A tryptophan immediately before the Cys-Pro-Asp-Cys motif was the most distinctive residue of the binding site on the target, a thiol-disulfide isomerase or thioredoxin from Alicyclobacillaceae. The binder was a nanobody (VHH). All structures and binding changes described here were predicted by a computational model and were not observed experimentally.

Target sequence: MELTTLTQFEEAIASGHVIVEVYANWCPDCRRIEGDMPKWAEEFASQFQLYRINRDEVPEVAERYEVLGIPTFLVFENGELKNRLLSRDAKSAQQVHQFLVAAYA

Starting nanobody: QVQLQESGGGLVQAGGSLRLSCAASGTISSRDFIGWYRQAPGKQREWVAGIFRNGDAYYADFVKGRFTISRDNAKNTVFLQMNSLKPEDTAVYYCNRESLDDGVPPAPWGKGTQVTVSS

Residues were numbered sequentially along each chain, without an antibody numbering scheme. At the start, binder Phe33, Trp47, Phe52 and Tyr58 surrounded that tryptophan, target Trp26, while CDR3 reached target Pro28, Arg55 and the loops carrying Gly69 and Ser87. Each round modified the best design so far, called the incumbent, and was compared with it.

## Round 1: Tyr58Ile

Binder Tyr58 in CDR2, which lay against target Trp26 and hydrogen-bonded to target Arg31, was replaced by isoleucine. The predicted effect on binding was unfavorable, and the starting design was kept. The variant could not be placed reliably on the target, so its contacts were unknown. A nonpolar, β-branched side chain may have been a poor match beside the arginine.

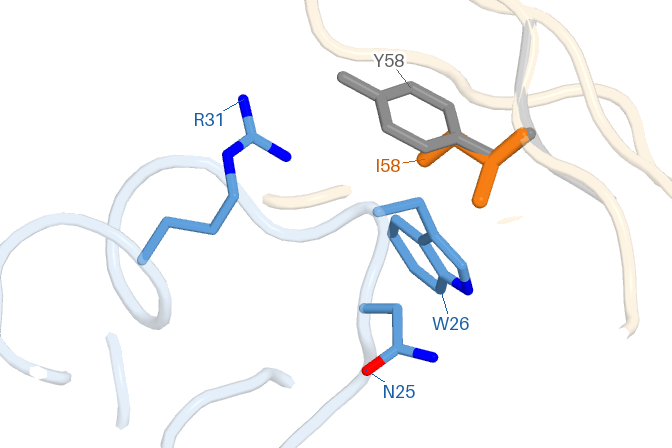
Tyr58Ile laid onto the earlier design's pose, with the old side chain in gray, the new one in orange and target Asn25, Trp26 and Arg31 in blue. These views use one predicted model apiece and draw its polar contacts as dashes; the text goes by what most predictions agree on, which may be fewer bonds.

## Round 2: Tyr58Arg

The same tyrosine, with its contacts to target Trp26 and Arg31, was changed to arginine. Given this substitution, the model expected diminished binding, and the incumbent stood. No dependable binding arrangement emerged. Repulsion between the new positive charge and target Arg31 was one plausible cause.

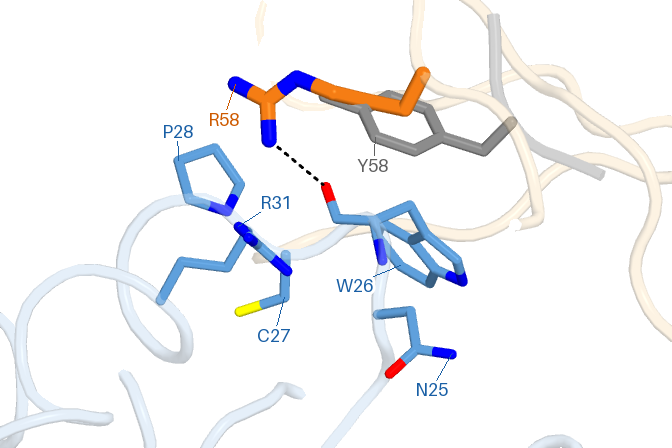
Tyr58Arg with target Asn25, Trp26, Cys27, Pro28 and Arg31.

## Round 3: Glu98Tyr and Leu100Arg

Two CDR3 residues changed together: Glu98, which formed a salt bridge with target Arg55, became tyrosine, and Leu100, which rested on target Pro28, became arginine. With the pair introduced, predicted affinity fell, and neither was retained. The modelled complex was too uncertain to yield contacts. Removing the salt bridge or putting a charge against proline could have been responsible, but the effects could not be separated.

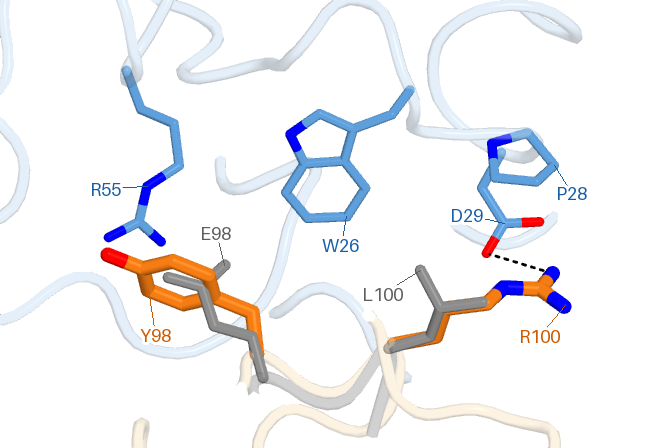
Glu98Tyr and Leu100Arg with target Trp26, Pro28, Asp29 and Arg55.

## Round 4: Asp102Leu

Leucine replaced CDR3 Asp102, which hydrogen-bonded to the backbone of target Gly69, Ser87 and Arg88, and also touched and bonded to the Ser87 side chain. The computed effect was unfavorable, leaving the incumbent in place. The variant's position on the target was unresolved. Leucine resembles aspartate in shape, but its side chain cannot accept hydrogen bonds, so it probably left these polar loop groups without a partner.

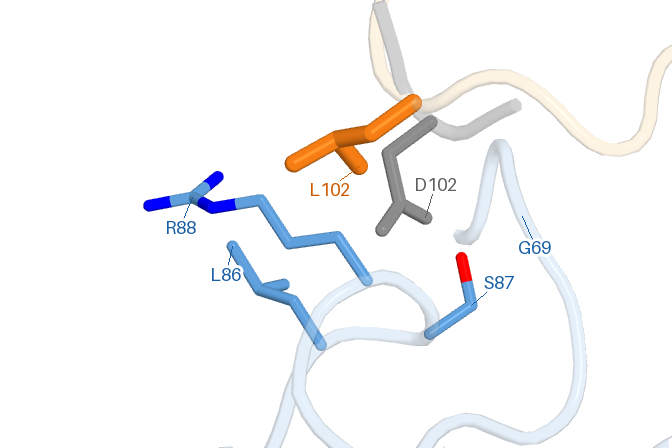
Asp102Leu with target Gly69, Leu86, Ser87 and Arg88.

## Round 5: Glu98Gln

Binder Glu98, the salt-bridge partner of target Arg55, was exchanged for its neutral amide, glutamine. The model expected improved binding, and the variant became the incumbent.

Gln98 lay against target Trp26 and hydrogen-bonded to target Arg55 and Asp56, while binder framework Tyr37 gained a hydrogen bond to that same aspartate. Glutamate probably suffered from the acid adjacent to its arginine partner. An amide both donates and accepts hydrogen bonds, which would suit such a patch of mixed charge.

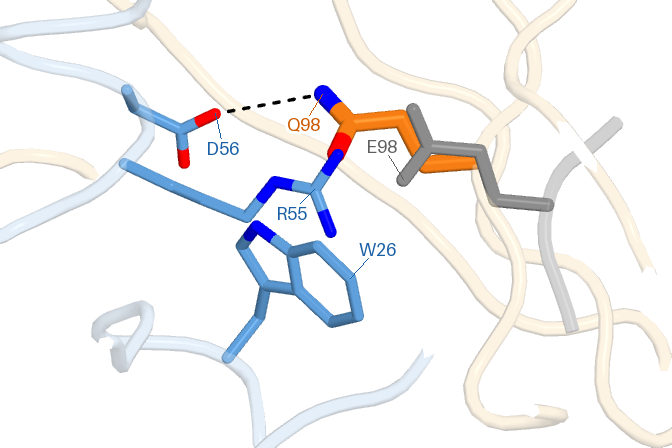
Glu98Gln with target Trp26, Arg55 and Asp56.

## Round 6: Asp101Tyr and Asp102Tyr

Two adjacent CDR3 aspartates became tyrosines. Asp101 only grazed target Leu68 and Gly69, whereas Asp102 hydrogen-bonded to the loop at target Ser87 and Arg88 and now formed a salt bridge with that arginine. Predicted affinity fell sharply, and the pair was discarded. The model settled on no trustworthy pose. Loss of the Asp102 carboxylate was a likely contributor, in line with round 4, although added bulk at either position could also have mattered.

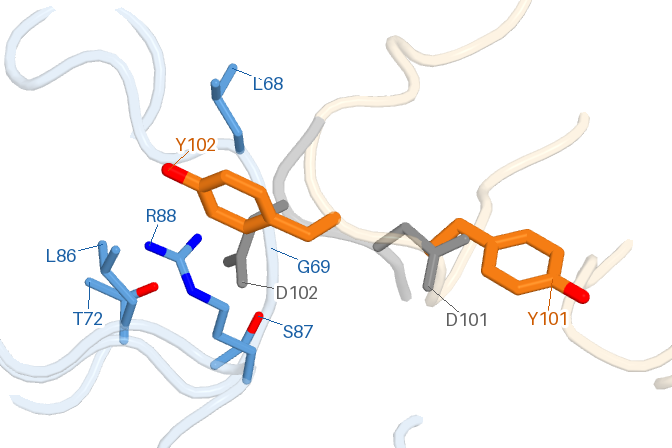
Asp101Tyr and Asp102Tyr with target Leu68, Gly69, Thr72, Leu86, Ser87 and Arg88.

## Round 7: Phe33Met

In CDR1, Phe33, whose ring met target Trp26, was replaced by methionine. The predicted effect on binding was strongly favorable, and Met33 joined Gln98 in the incumbent.

Methionine kept the contact with target Trp26. Elsewhere, binder Leu100 gained a main-chain hydrogen bond with the backbone of target Ile70, and framework Gln44 bonded to the backbone of target Glu57, although binder Tyr37 lost its bond to target Asp56. The flexible thioether may have fitted around the indole better than a rigid ring, letting the nanobody settle against the neighboring loops.

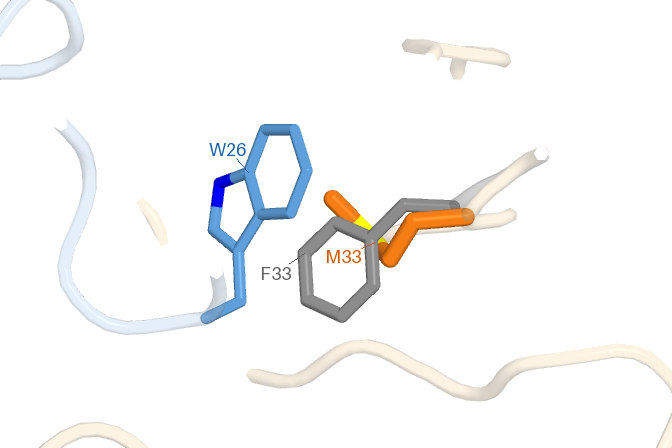
Phe33Met with target Trp26.

## Round 8: Met33Ala

Binder Met33, in contact with target Trp26, was shortened to alanine. The model expected greatly diminished binding, so methionine stayed. Alanine still touched the tryptophan, but binder Gln44 lost its bond to the backbone of target Glu57. A methyl group presumably covered too little of the indole to replace the longer side chain.

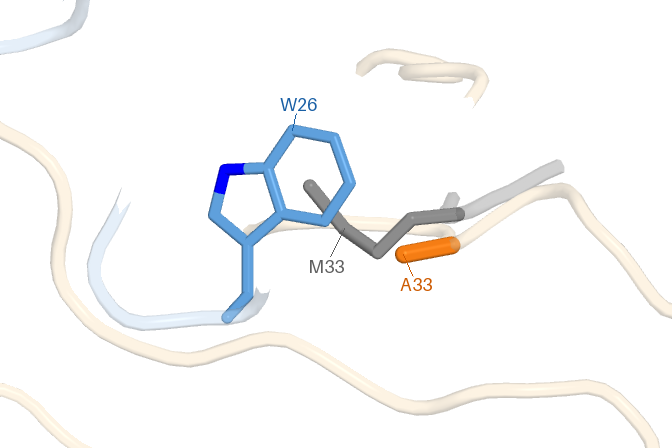
Met33Ala with target Trp26.

## Round 9: Gly103Asp and Ala107Ser

In CDR3, Gly103, which brushed target Leu68, became aspartate, and Ala107, which had no consistent target contact, became serine. With both introduced, predicted affinity rose, and both were carried forward.

The new residues were just as peripheral as the old ones, so their own contacts did not explain the gain. Binder Asp101, however, acquired a backbone-to-backbone hydrogen bond with target Gly69. This suggested an effect on the shape of CDR3, which could not be assigned to either substitution alone.

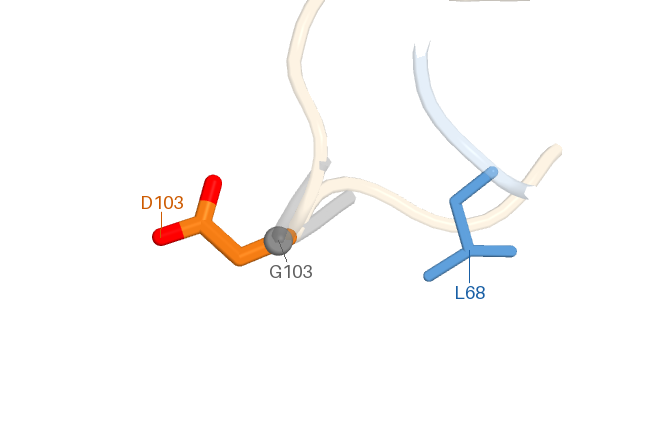
Gly103Asp with target Leu68.

## Round 10: Tyr58Asn

Binder Tyr58, which by now leaned on target Trp26 and Arg31 without its earlier hydrogen bond, was changed to asparagine. The computed effect was about neutral, and the incumbent kept tyrosine. Asn58 retained the contact with the tryptophan but not the arginine. An aromatic ring thus appeared dispensable here. A small, neutral polar group may have fitted where isoleucine and arginine had not, though those were tested in an earlier design.

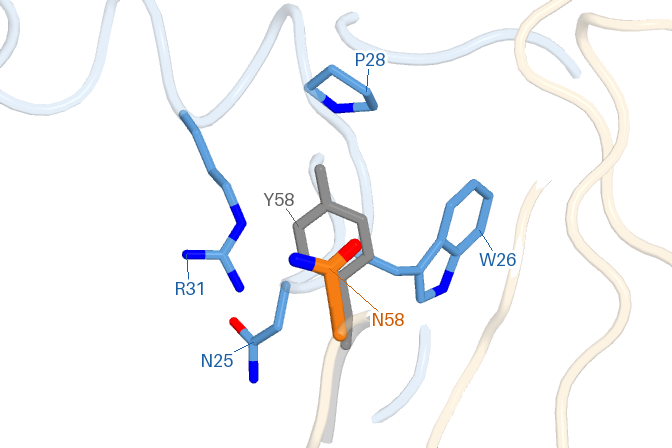
Tyr58Asn with target Asn25, Trp26, Pro28 and Arg31.

## Round 11: Met33Trp

Tryptophan took the place of binder Met33 beside target Trp26. The model expected much weaker binding, and the substitution was dropped. No reliable complex was obtained. Taken with phenylalanine and alanine, the result suggested a space that needed filling but accommodated rigid aromatic rings poorly.

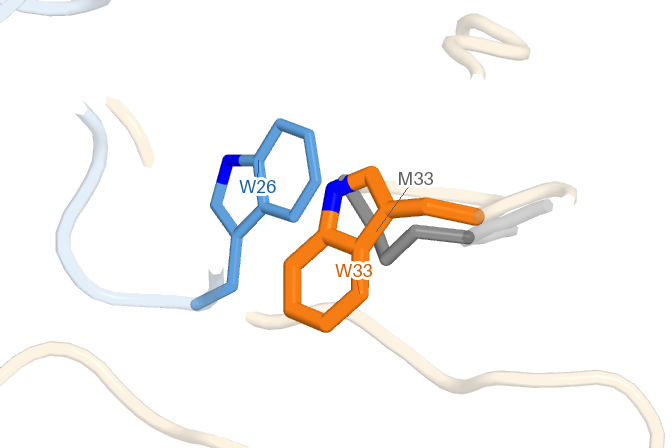
Met33Trp with target Trp26.

## Round 12: Leu100Phe

Phenylalanine replaced binder Leu100, which nestled among target Trp26, Cys27, Pro28 and Ile70 while its main chain hydrogen-bonded to target Ile70 and Ser87. Predicted affinity fell steeply, and leucine was retained.

Phe100 preserved the main-chain bonds and still touched target Trp26 and Pro28, but no longer packed against Cys27 or Ile70. New contacts from binder Asp102 and Asp103 to target Arg88, including a salt bridge from Asp103, did not compensate. The flat ring probably fitted this hydrophobic recess less closely than branched leucine.

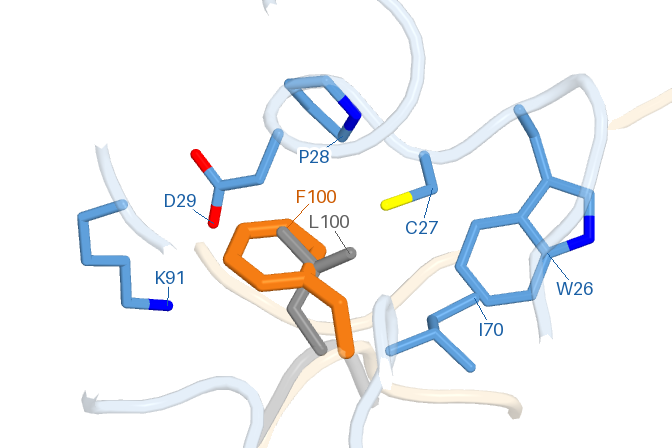
Leu100Phe with target Trp26, Cys27, Pro28, Asp29, Ile70 and Lys91.

## Round 13: Met33Phe and Gln98Glu

Binder Met33 and Gln98, both then resting on target Trp26, were returned to their starting identities. The predicted effect was strongly unfavorable, and the incumbent was unchanged.

Phe33 touched target Trp26, Glu98 regained its salt bridge with target Arg55, and binder Asp102 again bonded to the backbone of target Gly69. However, binder Leu100 and Asp101 lost their backbone pairing with target Ile70 and Gly69, and framework Trp47 lost contact with target Asn25. The result agreed with rounds 5 and 7 and suggested that Asp103 and Ser107 could not maintain that pairing by themselves.

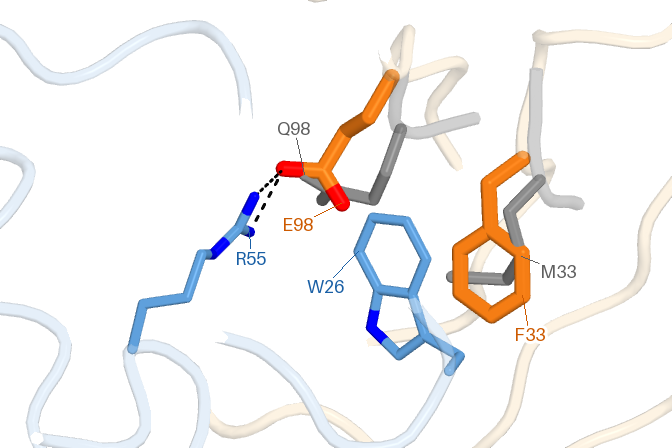
Met33Phe and Gln98Glu with target Trp26 and Arg55.

## Round 14: Leu100Ser

Binder Leu100 was changed to serine, removing the hydrocarbon that met target Trp26, Cys27, Pro28 and Ile70. The model expected greatly diminished binding, and the variant was set aside.

The nanobody shifted on the target, with Ser100 touching target Asp29 and bonding to its backbone. Binder Arg31 moved from near target Lys91 to the likewise positive target Arg32, and binder Trp47 and Phe52 lost contact with target Asp56 and Trp26, respectively. Leucine therefore seemed to anchor the orientation of the whole binder.

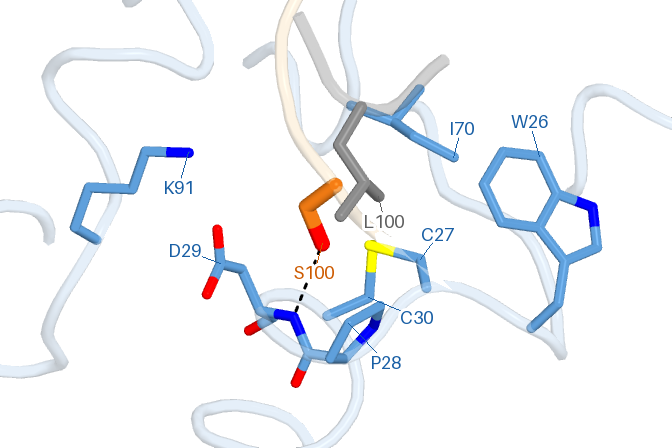
Leu100Ser with target Trp26, Cys27, Pro28, Asp29, Cys30, Ile70 and Lys91.

## Round 15: Asp102Glu

Binder Asp102 was lengthened by one methylene to glutamate. The aspartate lay against target Leu86 and Ser87, hydrogen-bonded to that serine and to the backbone of target Ser87 and Arg88, and paired with the arginine's charge. With glutamate introduced, computed affinity fell sharply, so aspartate stayed.

Glu102 kept the salt bridge and the bond to the serine side chain and leaned on the arginine, but lost the bonds to the target backbone. The main-chain pairing of binder Leu100 and Asp101 with target Ile70 and Gly69 also disappeared. Charge alone appeared insufficient, and the extra length probably displaced CDR3.

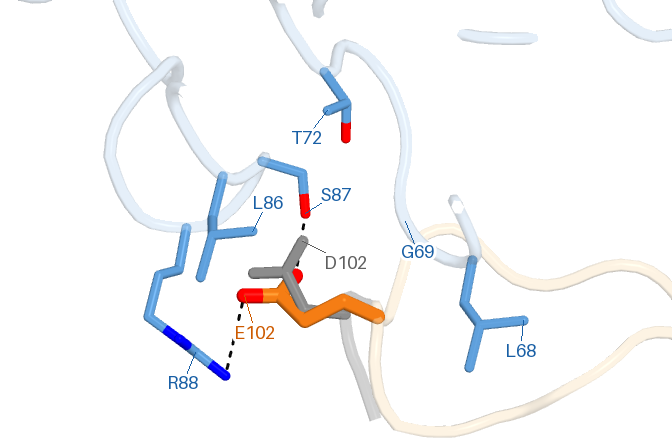
Asp102Glu with target Leu68, Gly69, Thr72, Leu86, Ser87 and Arg88.

## Round 16: Asp102Gln

The same aspartate, seated against target Leu86 to Arg88, was replaced by glutamine. The modelled effect on binding was strongly unfavorable, and the incumbent stood. Gln102 touched target Leu86 and Arg88 and hydrogen-bonded to the latter, but lacked the salt bridge and the bonds to the serine and the loop backbone. Binder Leu100 and Asp101 again lost their main-chain pairing, supporting the inference that this loop suited a short carboxylate.

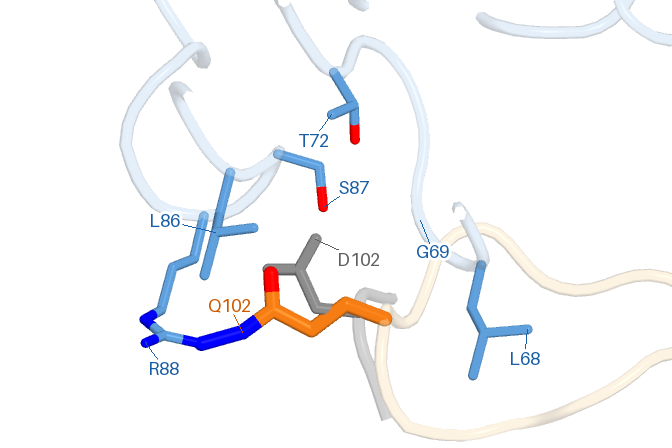
Asp102Gln with target Leu68, Gly69, Thr72, Leu86, Ser87 and Arg88.

## Round 17: Leu100Trp

Tryptophan replaced binder Leu100 in the recess formed by target Trp26, Cys27, Pro28 and Ile70. The model expected much weaker binding, and leucine was kept.

Trp100 reached all of those residues and also touched and hydrogen-bonded to target Asp29, while binder Asp101 gained a salt bridge with target Lys91. Yet the main-chain bonds from binder position 100 to target Ser87 and from binder Asp101 to target Gly69 were lost. Binder Trp47 and Phe52 parted from target Asn25 and Pro28, and framework Asp61 approached the like-charged target Glu57. The large ring probably made its local contacts at the expense of the wider fit.

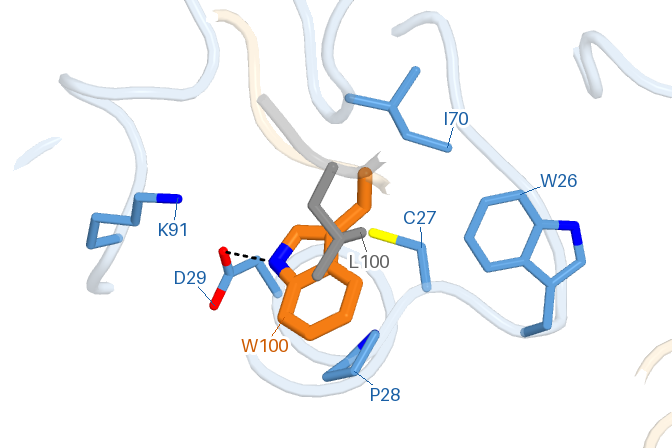
Leu100Trp with target Trp26, Cys27, Pro28, Asp29, Ile70 and Lys91.

## Final design and target preferences

The best design was the incumbent established in round 9, carrying Phe33Met, Glu98Gln, Gly103Asp and Ala107Ser. It was predicted to bind far better than the starting nanobody, and its interface was modelled with confidence.

Final nanobody: QVQLQESGGGLVQAGGSLRLSCAASGTISSRDMIGWYRQAPGKQREWVAGIFRNGDAYYADFVKGRFTISRDNAKNTVFLQMNSLKPEDTAVYYCNRQSLDDDVPPSPWGKGTQVTVSS

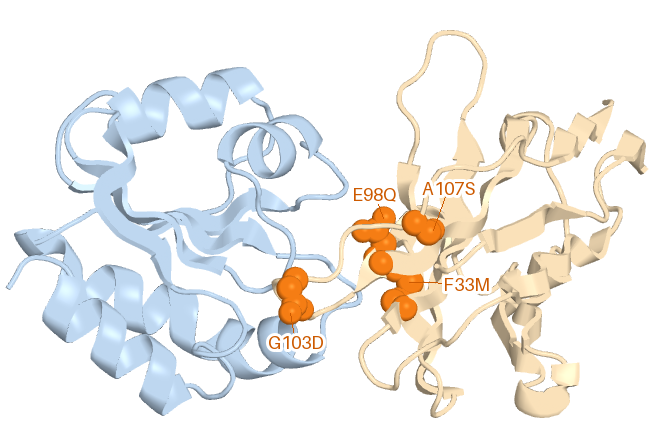
The whole final complex, with the target in pale blue, the binder in pale orange and the side chains that differ from the start as orange spheres.

The predictions favored a binder that enclosed target Trp26, here with Met33, Trp47, Phe52, Tyr58, Gln98 and Leu100, and paired its CDR3 backbone with target Gly69 and Ile70. On the binder, they preferred a flexible, medium-sized hydrophobic residue at position 33, a neutral amide at 98, leucine at 100 to fill the recess by target Cys27 and Ile70, and aspartate at 102 to engage the backbone of target Ser87 and Arg88. Binder position 58 accepted tyrosine or asparagine, Asp103 and Ser107 were favored when introduced together, and Trp47 and Phe52 were never varied.

The predictions disfavored aromatic rings or alanine at binder position 33, isoleucine or arginine at 58, an acid at 98, aromatic rings or serine at 100, and longer or uncharged side chains at 102. Overall, they favored close packing and intact backbone hydrogen bonds over added bulk or additional salt bridges.